# Fitting a small helical binder to thiamine pyrophosphokinase

The surface covered by this 80-residue minibinder lay on thiamine pyrophosphokinase from Cyclobacterium xiamenense. It spanned strands and loops rich in basic and hydrophobic side chains, and a neighbouring patch near the target's N-terminus. All structures and binding effects described here were computed, and none was measured.

Target sequence: MSSHHVVREQQEPALLLLGPADWNIPELPQLLEWVPTILVTEENVQEVNSTGIKVDVVLADPNFAKQHPNLAEEQFPLRFLPAKKAHYLPVALDFLIRSGHAAVNILPFDPLHCSQLEPYFAQLDLVFFNSGVRYFPAKDGRLKKWLPACTIQVLGEEGQLIEHRSPEGSEIFPIRYLTSLELTEGLHAFSSNRPFWLGAAASDSG

Starting binder: SPSEEKALKEELKALVDRYQELRRQGKGRYSPEGKEVLAQMADVMSRLLDLRGEPWDPEDWLDNLDLDDVMRFLAFFERN

Computed backbone of the complex, before any changes:
Amino acid sequence: MSSHHVVREQQEPALLLLGPADWNIPELPQLLEWVPTILVTEENVQEVNSTGIKVDVVLADPNFAKQHPNLAEEQFPLRFLPAKKAHYLPVALDFLIRSGHAAVNILPFDPLHCSQLEPYFAQLDLVFFNSGVRYFPAKDGRLKKWLPACTIQVLGEEGQLIEHRSPEGSEIFPIRYLTSLELTEGLHAFSSNRPFWLGAAASDSG
Amino acid sequence: SPSEEKALKEELKALVDRYQELRRQGKGRYSPEGKEVLAQMADVMSRLLDLRGEPWDPEDWLDNLDLDDVMRFLAFFERN
């Protein structure tokens, strides 16, 4: 099946695999269901290939690409995207923007570094995963969402004020390093004067 | 009214089925067809909330609405 027409439409979020993650996480089959463009780093490409996942892009030091010329031929149309380890994220996100993607799922990504994603809010819808938690942003500092009874994490700058409204009332609180809320099921509204992230369990496969 | 709520819930269930079929065709939330069905689901959810006195603007949630949210919403209205 030719991928030429799929690339032009860019209908599903890309999947960016940034690190040595447990590739058997429950969320992965759902993320792969729609045949996304898949980007991996050089240190993970062999492991990802061994799972039967077809990789489209490898983020790699130029020396890696030179040392593995047969990989591109054997896995056509796999391509190498030159990057040093410190620049995998911006190089990958810039590539996705240039190639017409609207969205990306990043797996894994450290929640402590979520501010690194803010420069891309105007161009991409970003979601990231870490330790079974799915993180999604309030890009303009406002989010209304129907949420289950759950524990939700709130990420942003230390001391950033969040207003939370729910059926049980409203509160204003500052973000702290590990801010979590216990929610009842229903309509929740969060607002702040700048962007922030919410994190909730990624799967309810229980 | 209970009959209005039931009709809206059935409409929402039909939209869920339509969206799932679109997704099988690769026409999810970033396709024009998928966006239209998501907007219709948001509108029906807003109408259901209006019936319970909790009005909500569907435009506020369009970019963040996903199928899991809709399914949880439906399950809530079935229980309550």

Residues belong to the binder unless labelled as the target's. Each variant was made from, and compared with, the best design so far.

## 1. W56F

Loop residue W56 rested against target K144. With W56F, the binder's predicted hold loosened. Phenylalanine kept that contact and added target L187, so the contacts did not explain the loss.

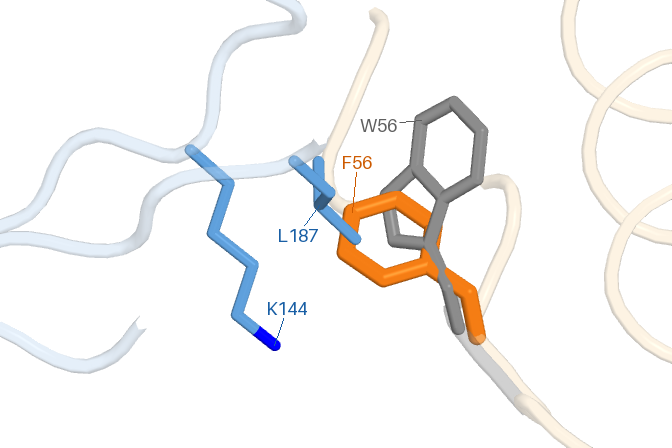
W56F beside target K144 and L187, with the old side chain gray, the new one orange and target residues blue. Only one of the repeated predictions is pictured each time, with dashes for its possible hydrogen bonds; the text goes by what most predictions agree on, which may be fewer bonds.

## 2. W61A

W61, in helix 3, lay against target W146 and L187. W61A hurt predicted binding. Alanine only grazed target K144 and the binder shifted, probably because nothing replaced the lost hydrophobic packing.

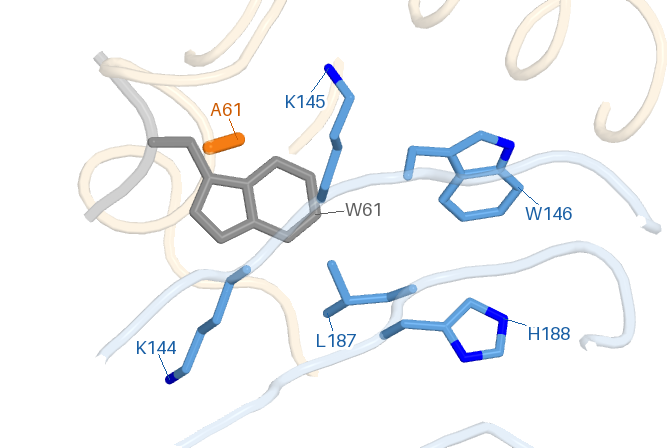
W61A near target K144, W146 and L187.

## 3. D50A, W61A, R72H, F73L

D50 had no lasting contact, while W61 and F73 both met target W146. R72 touched target P148 and formed a salt bridge with target D204. Under these substitutions, predicted affinity held about steady, and they were not kept.

H72 lost the bridge, A61 had no lasting contact, and L73 stayed on target W146. The binder shifted, drawing D60 off target K144 and bringing L49 onto target W146, which may have compensated for removing W61.

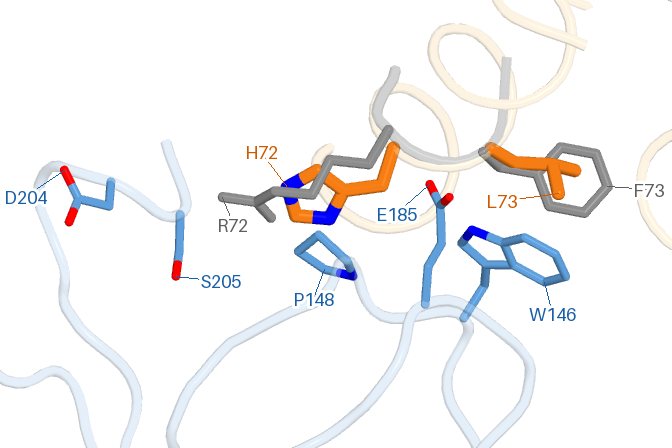
R72H and F73L near target W146, P148 and D204.

## 4. R23K, D66E, D69L, F77R

R23 lay against target W34, D66 and D69 both paired with target K145, and F77 brushed target W146. The set was a large loss for predicted binding. No reliable placement emerged. Removing the charge at position 69 was one plausible cause among several.

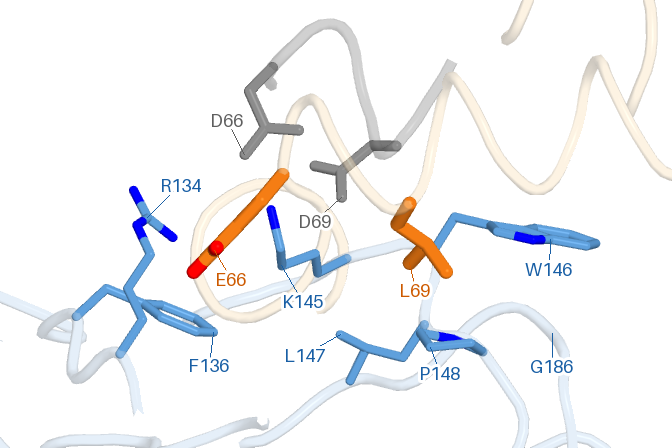
D66E and D69L near target R134, K145 and W146, with the variant laid onto the earlier design's pose.

## 5. D63E

Loop residue D63 made no lasting contact. D63E improved predicted binding and was carried forward. Glutamate found no steady partner either, but R23 gained a salt bridge with target E33, suggesting an indirect effect on how the binder sat.

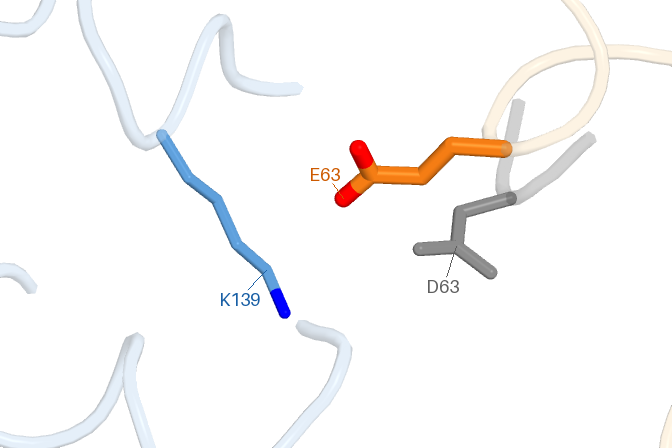
D63E near target K139.

## 6. Q25S

Q25, in helix 1, only skimmed target W34. With Q25S, the modelled hold weakened. Serine made no steady contact, and R23 switched its salt bridge from target E33 to target E12, perhaps a less favorable arrangement.

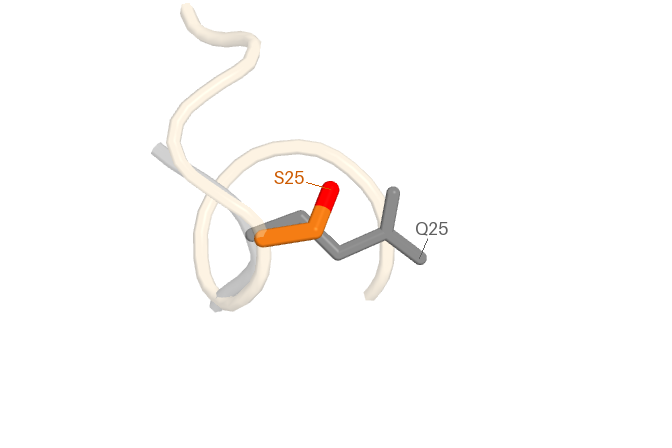
Q25S, with the old binder laid onto the new pose and no target residue close enough to draw.

## 7. Y30T, W56F, R72N, F76Y

Y30 nestled among target Q11, P13, A102 and A103 and hydrogen-bonded to target D125. W56 touched target K144, L187 and A189, R72 met target P148, and F76 lay on target W146 and E185. Together the substitutions hurt predicted binding badly.

T30 lost the tyrosine's contacts, F56 retained only target L187, N72 made glancing contacts, and Y76 kept its partners. R23 let go of target E33, and E63 approached the like-charged target D140. Threonine's short reach was a likely contributor, though it was not tested alone.

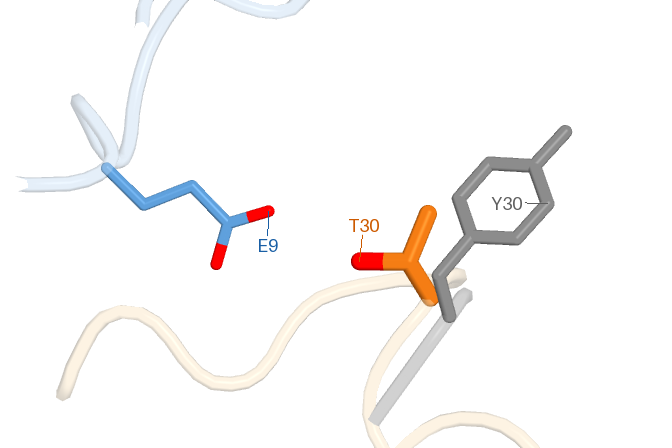
Y30T near target E9, with the old binder laid onto the new pose.

## 8. R24W, G26R, P32Q, W56Y

R24 and G26 brushed target W34, G26 also grazed target E12, and P32 skimmed target Q11. W56 lay against target K144, L187 and A189. Under these changes, predicted affinity fell sharply. The binder had no dependable placement. Replacing glycine and proline may have disturbed its backbone, but the cause remained unresolved.

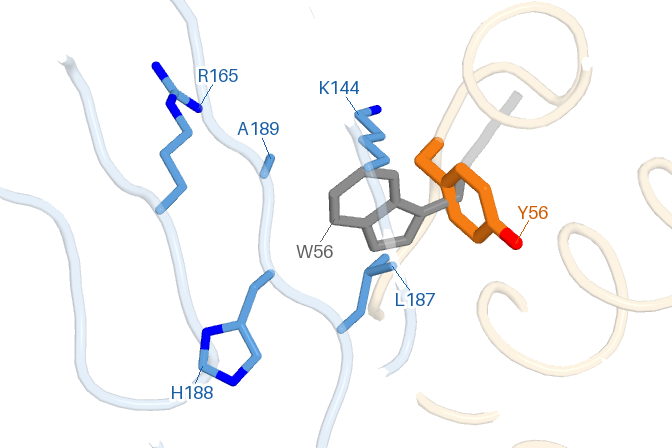
W56Y near target K144, L187 and A189.

## 9. S1G

S1, at the binder's N-terminus, had no steady partner. S1G was a loss for predicted binding. Glycine had no partner either, leaving the result unexplained.

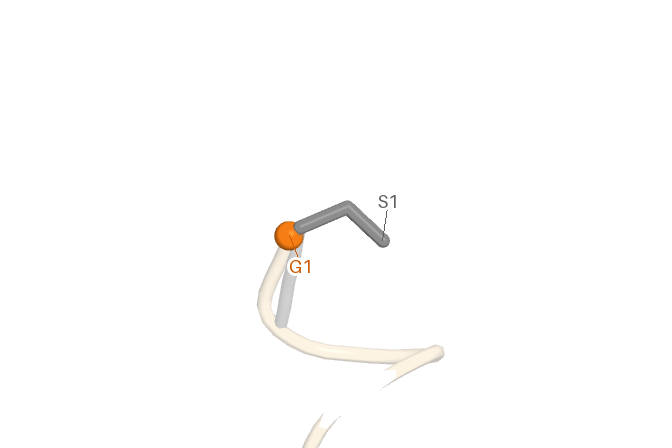
S1G, with the old binder laid onto the new pose and no target residue close enough to draw.

## 10. G26K, W61E, N64W, D68Y

G26 lay near target E12 and W34, W61 touched target K144 and L187, and D68 grazed target S203. N64 met target L143 and made a backbone hydrogen bond to target K145. This variant greatly impaired predicted binding. Its position on the target became uncertain, possibly because bulky replacements crowded the interface.

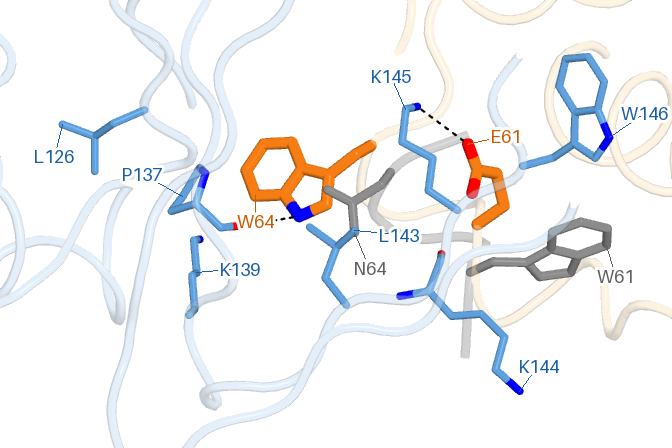
N64W and W61E near target L143, K144, K145 and W146.

## 11. Y30H, E63D, D69E, F76Y

Y30 occupied its site between target P13 and D125, E63 had no steady partner, D69 paired with target K145, and F76 lay on target W146 and E185. With these substitutions, the predicted hold loosened.

H30 kept the hydrogen bond to target D125 but lost target Q11 and P13. E69 kept its salt bridge and reached the backbone of target W146, while D63 and Y76 changed no contacts. The smaller ring at position 30 and the reversal of D63E were both plausible costs.

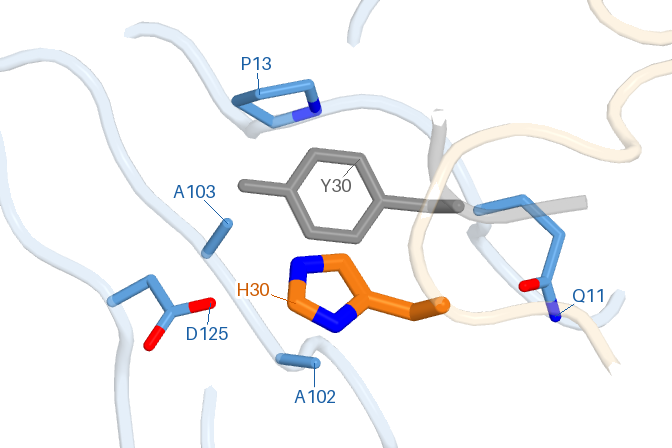
Y30H near target Q11, P13, A102, A103 and D125.

## 12. R24F, Y30F, D69E, F73Y

R24 brushed target W34, Y30 hydrogen-bonded to target D125, D69 paired with target K145, and F73 rested on target W146. The combination hurt predicted binding severely. No trustworthy placement was found. Phenylalanine lacks the hydroxyl that tyrosine could offer target D125, a possible but unproven cause.

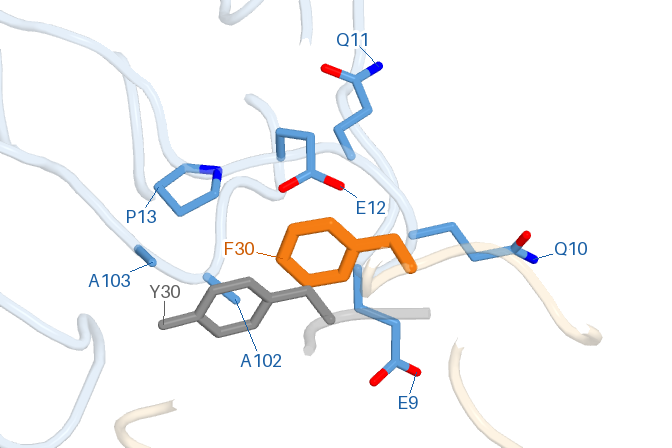
Y30F near target E12, P13, A102 and A103.

## 13. E11R, E54I, D69E, R72N

E11 and E54 had no lasting contacts, D69 paired with target K145, and R72 touched target P148. Under these substitutions, predicted affinity went up, and all were carried forward.

R11 had no steady partner, I54 grazed target L187, and N72 made only light contacts. E69 kept the salt bridge and added packing and a hydrogen bond to target W146, the latter at its backbone. R29 and Y30 gained backbone hydrogen bonds to target E12, although N64 left target L143. The added bonds may have helped, but this variant could not assign credit.

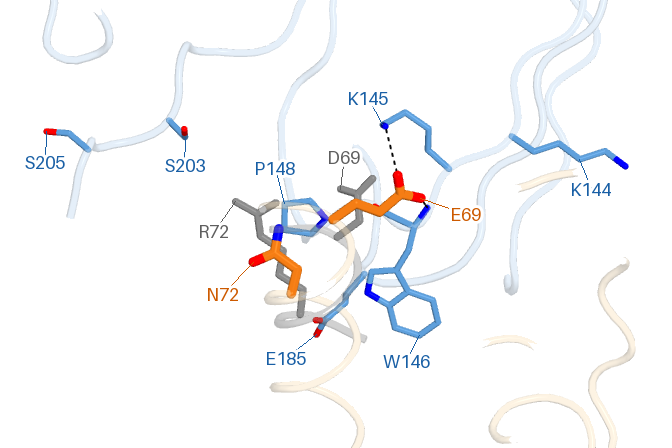
D69E and R72N near target K145, W146 and P148.

## 14. W56F

W56 now lay against target K144 and L187. Here W56F was roughly neutral for predicted binding and was not kept. Phenylalanine preserved both contacts, while L49 lost target L187. Given variant 1, the value of the larger ring seemed to depend on its surroundings.

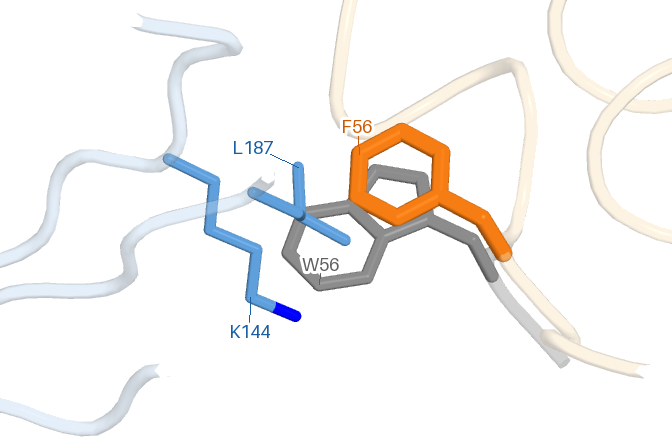
W56F beside target K144 and L187.

## 15. R23M, G28R, S31R, D60K

R23 paired with target E33 and lay on target W34. G28 made a backbone hydrogen bond to target E12, S31 skimmed target Q10 and E12, and D60 paired with target K144. The set strongly impaired predicted binding.

M23 retained only target W34, and R31 met target Q11. R28 and K60 formed salt bridges with target E12 and D140, respectively, but the old bridges disappeared, as did the backbone bonds from positions 28 to 30. The new charge pairs apparently could not replace that network.

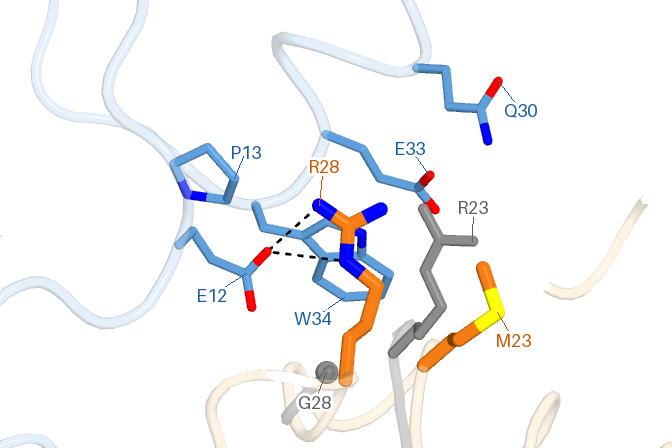
G28R and R23M near target E12, E33 and W34.

## 16. E69D

E69, in helix 4, paired with target K145 and bonded to the backbone of target W146. With E69D, the predicted hold loosened. Aspartate kept the salt bridge but lost target W146, and R29 and Y30 lost their bonds to target E12. Since the charge was unchanged, this isolated reversal suggested that glutamate's extra reach mattered.

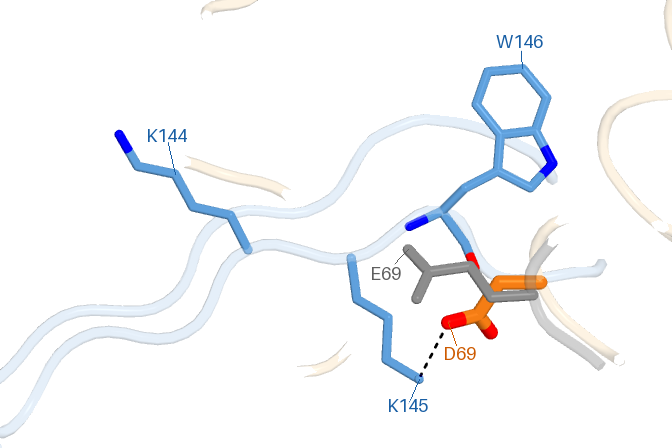
E69D near target K144, K145 and W146.

## 17. D50A, W61A, L65F, L74I

D50, L65 and L74 had no steady partners, and W61 by now rested only on target L187. These substitutions helped predicted binding and were carried forward.

A61 made a backbone hydrogen bond to target K145, F65 brushed target R134 and K145, and A50 and I74 remained without steady partners. W56 gained packing on target K145 and a hydrogen bond to the backbone of target K144. In exchange, D60 lost its bridge to target K144, and N64 and D66 lost their bonds to target K145. As in variant 3, L49 settled on target W146, perhaps explaining why W61A was tolerated here but not alone.

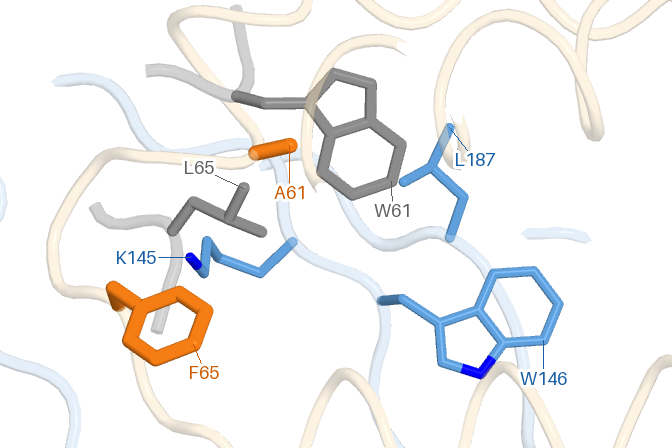
W61A and L65F near target K145, W146 and L187.

## 18. K9R, D60E, A61F, N72H

K9 had no lasting contact, D60 paired with target R142 and touched target K144, A61 bonded to target K145, and N72 met target P148. Under these changes, predicted affinity held about steady, and they were not kept.

R9 and F61 had no steady partners, E60 made only glancing contacts, and H72 stayed on target P148. W56 lost its backbone partner and some packing. New salt bridges, from R23 to target D204 and from D66 to target K145, may have offset the losses.

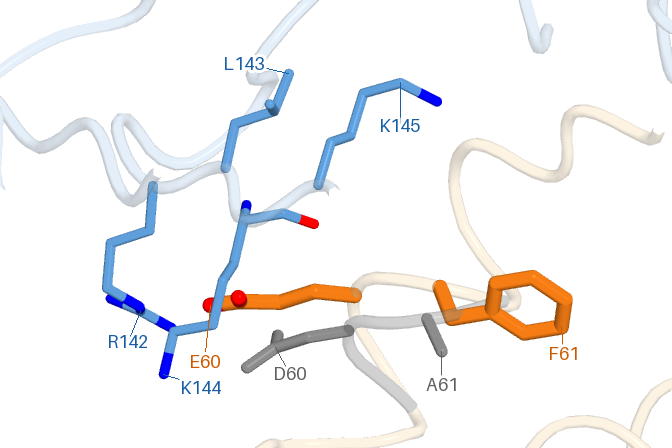
D60E and A61F near target R142, L143, K144 and K145.

## What this target wants from a binder

Variant 17 was the best overall, with a confidently modelled interface and far better predicted binding than the start. It carried E11R, D50A, E54I, W61A, D63E, L65F, D69E, R72N and L74I.

Final binder: SPSEEKALKERLKALVDRYQELRRQGKGRYSPEGKEVLAQMADVMSRLLALRGIPWDPEDALENFDLDEVMNFIAFFERN

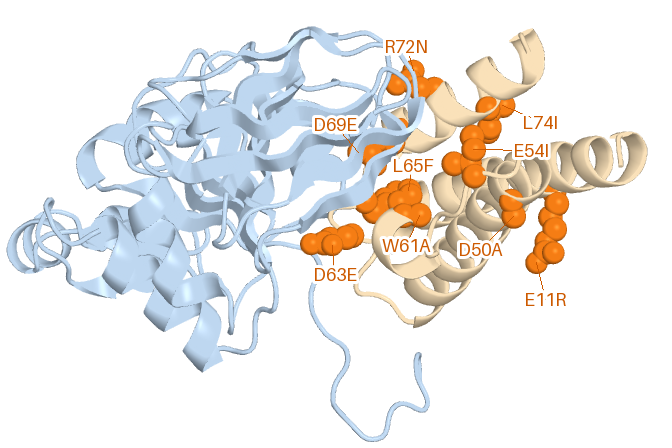
The final complex, with the target pale blue, the binder pale orange and side chains that differ from the start as orange spheres.

On the N-terminal patch, the predictions favored tyrosine at position 30, packing on target P13, A102 and A103 and hydrogen-bonding to target D125. The backbone of positions 28 to 31 engaged target E12, and R23 supplied both a positive charge for target E33 and packing for target W34.

Along the strands, the predictions favored hydrophobic cover for target W146 from L49, W56, F73 and F76, with room for alanine at position 61 once L49 took part. Acidic side chains suited the basic residues nearby: D60 paired with target R142, D66 with target R134 and E69 with target K145, while R79 met the acidic target E185. Single substitutions supported glutamate over aspartate at positions 63 and 69.

The predictions argued against shortening E69 or removing W61 without other packing in its place. Variants that replaced Y30, G26 or G28, or removed the negative charge at position 60 or 69, also fared poorly, although those changes always came with others and their individual costs remained uncertain.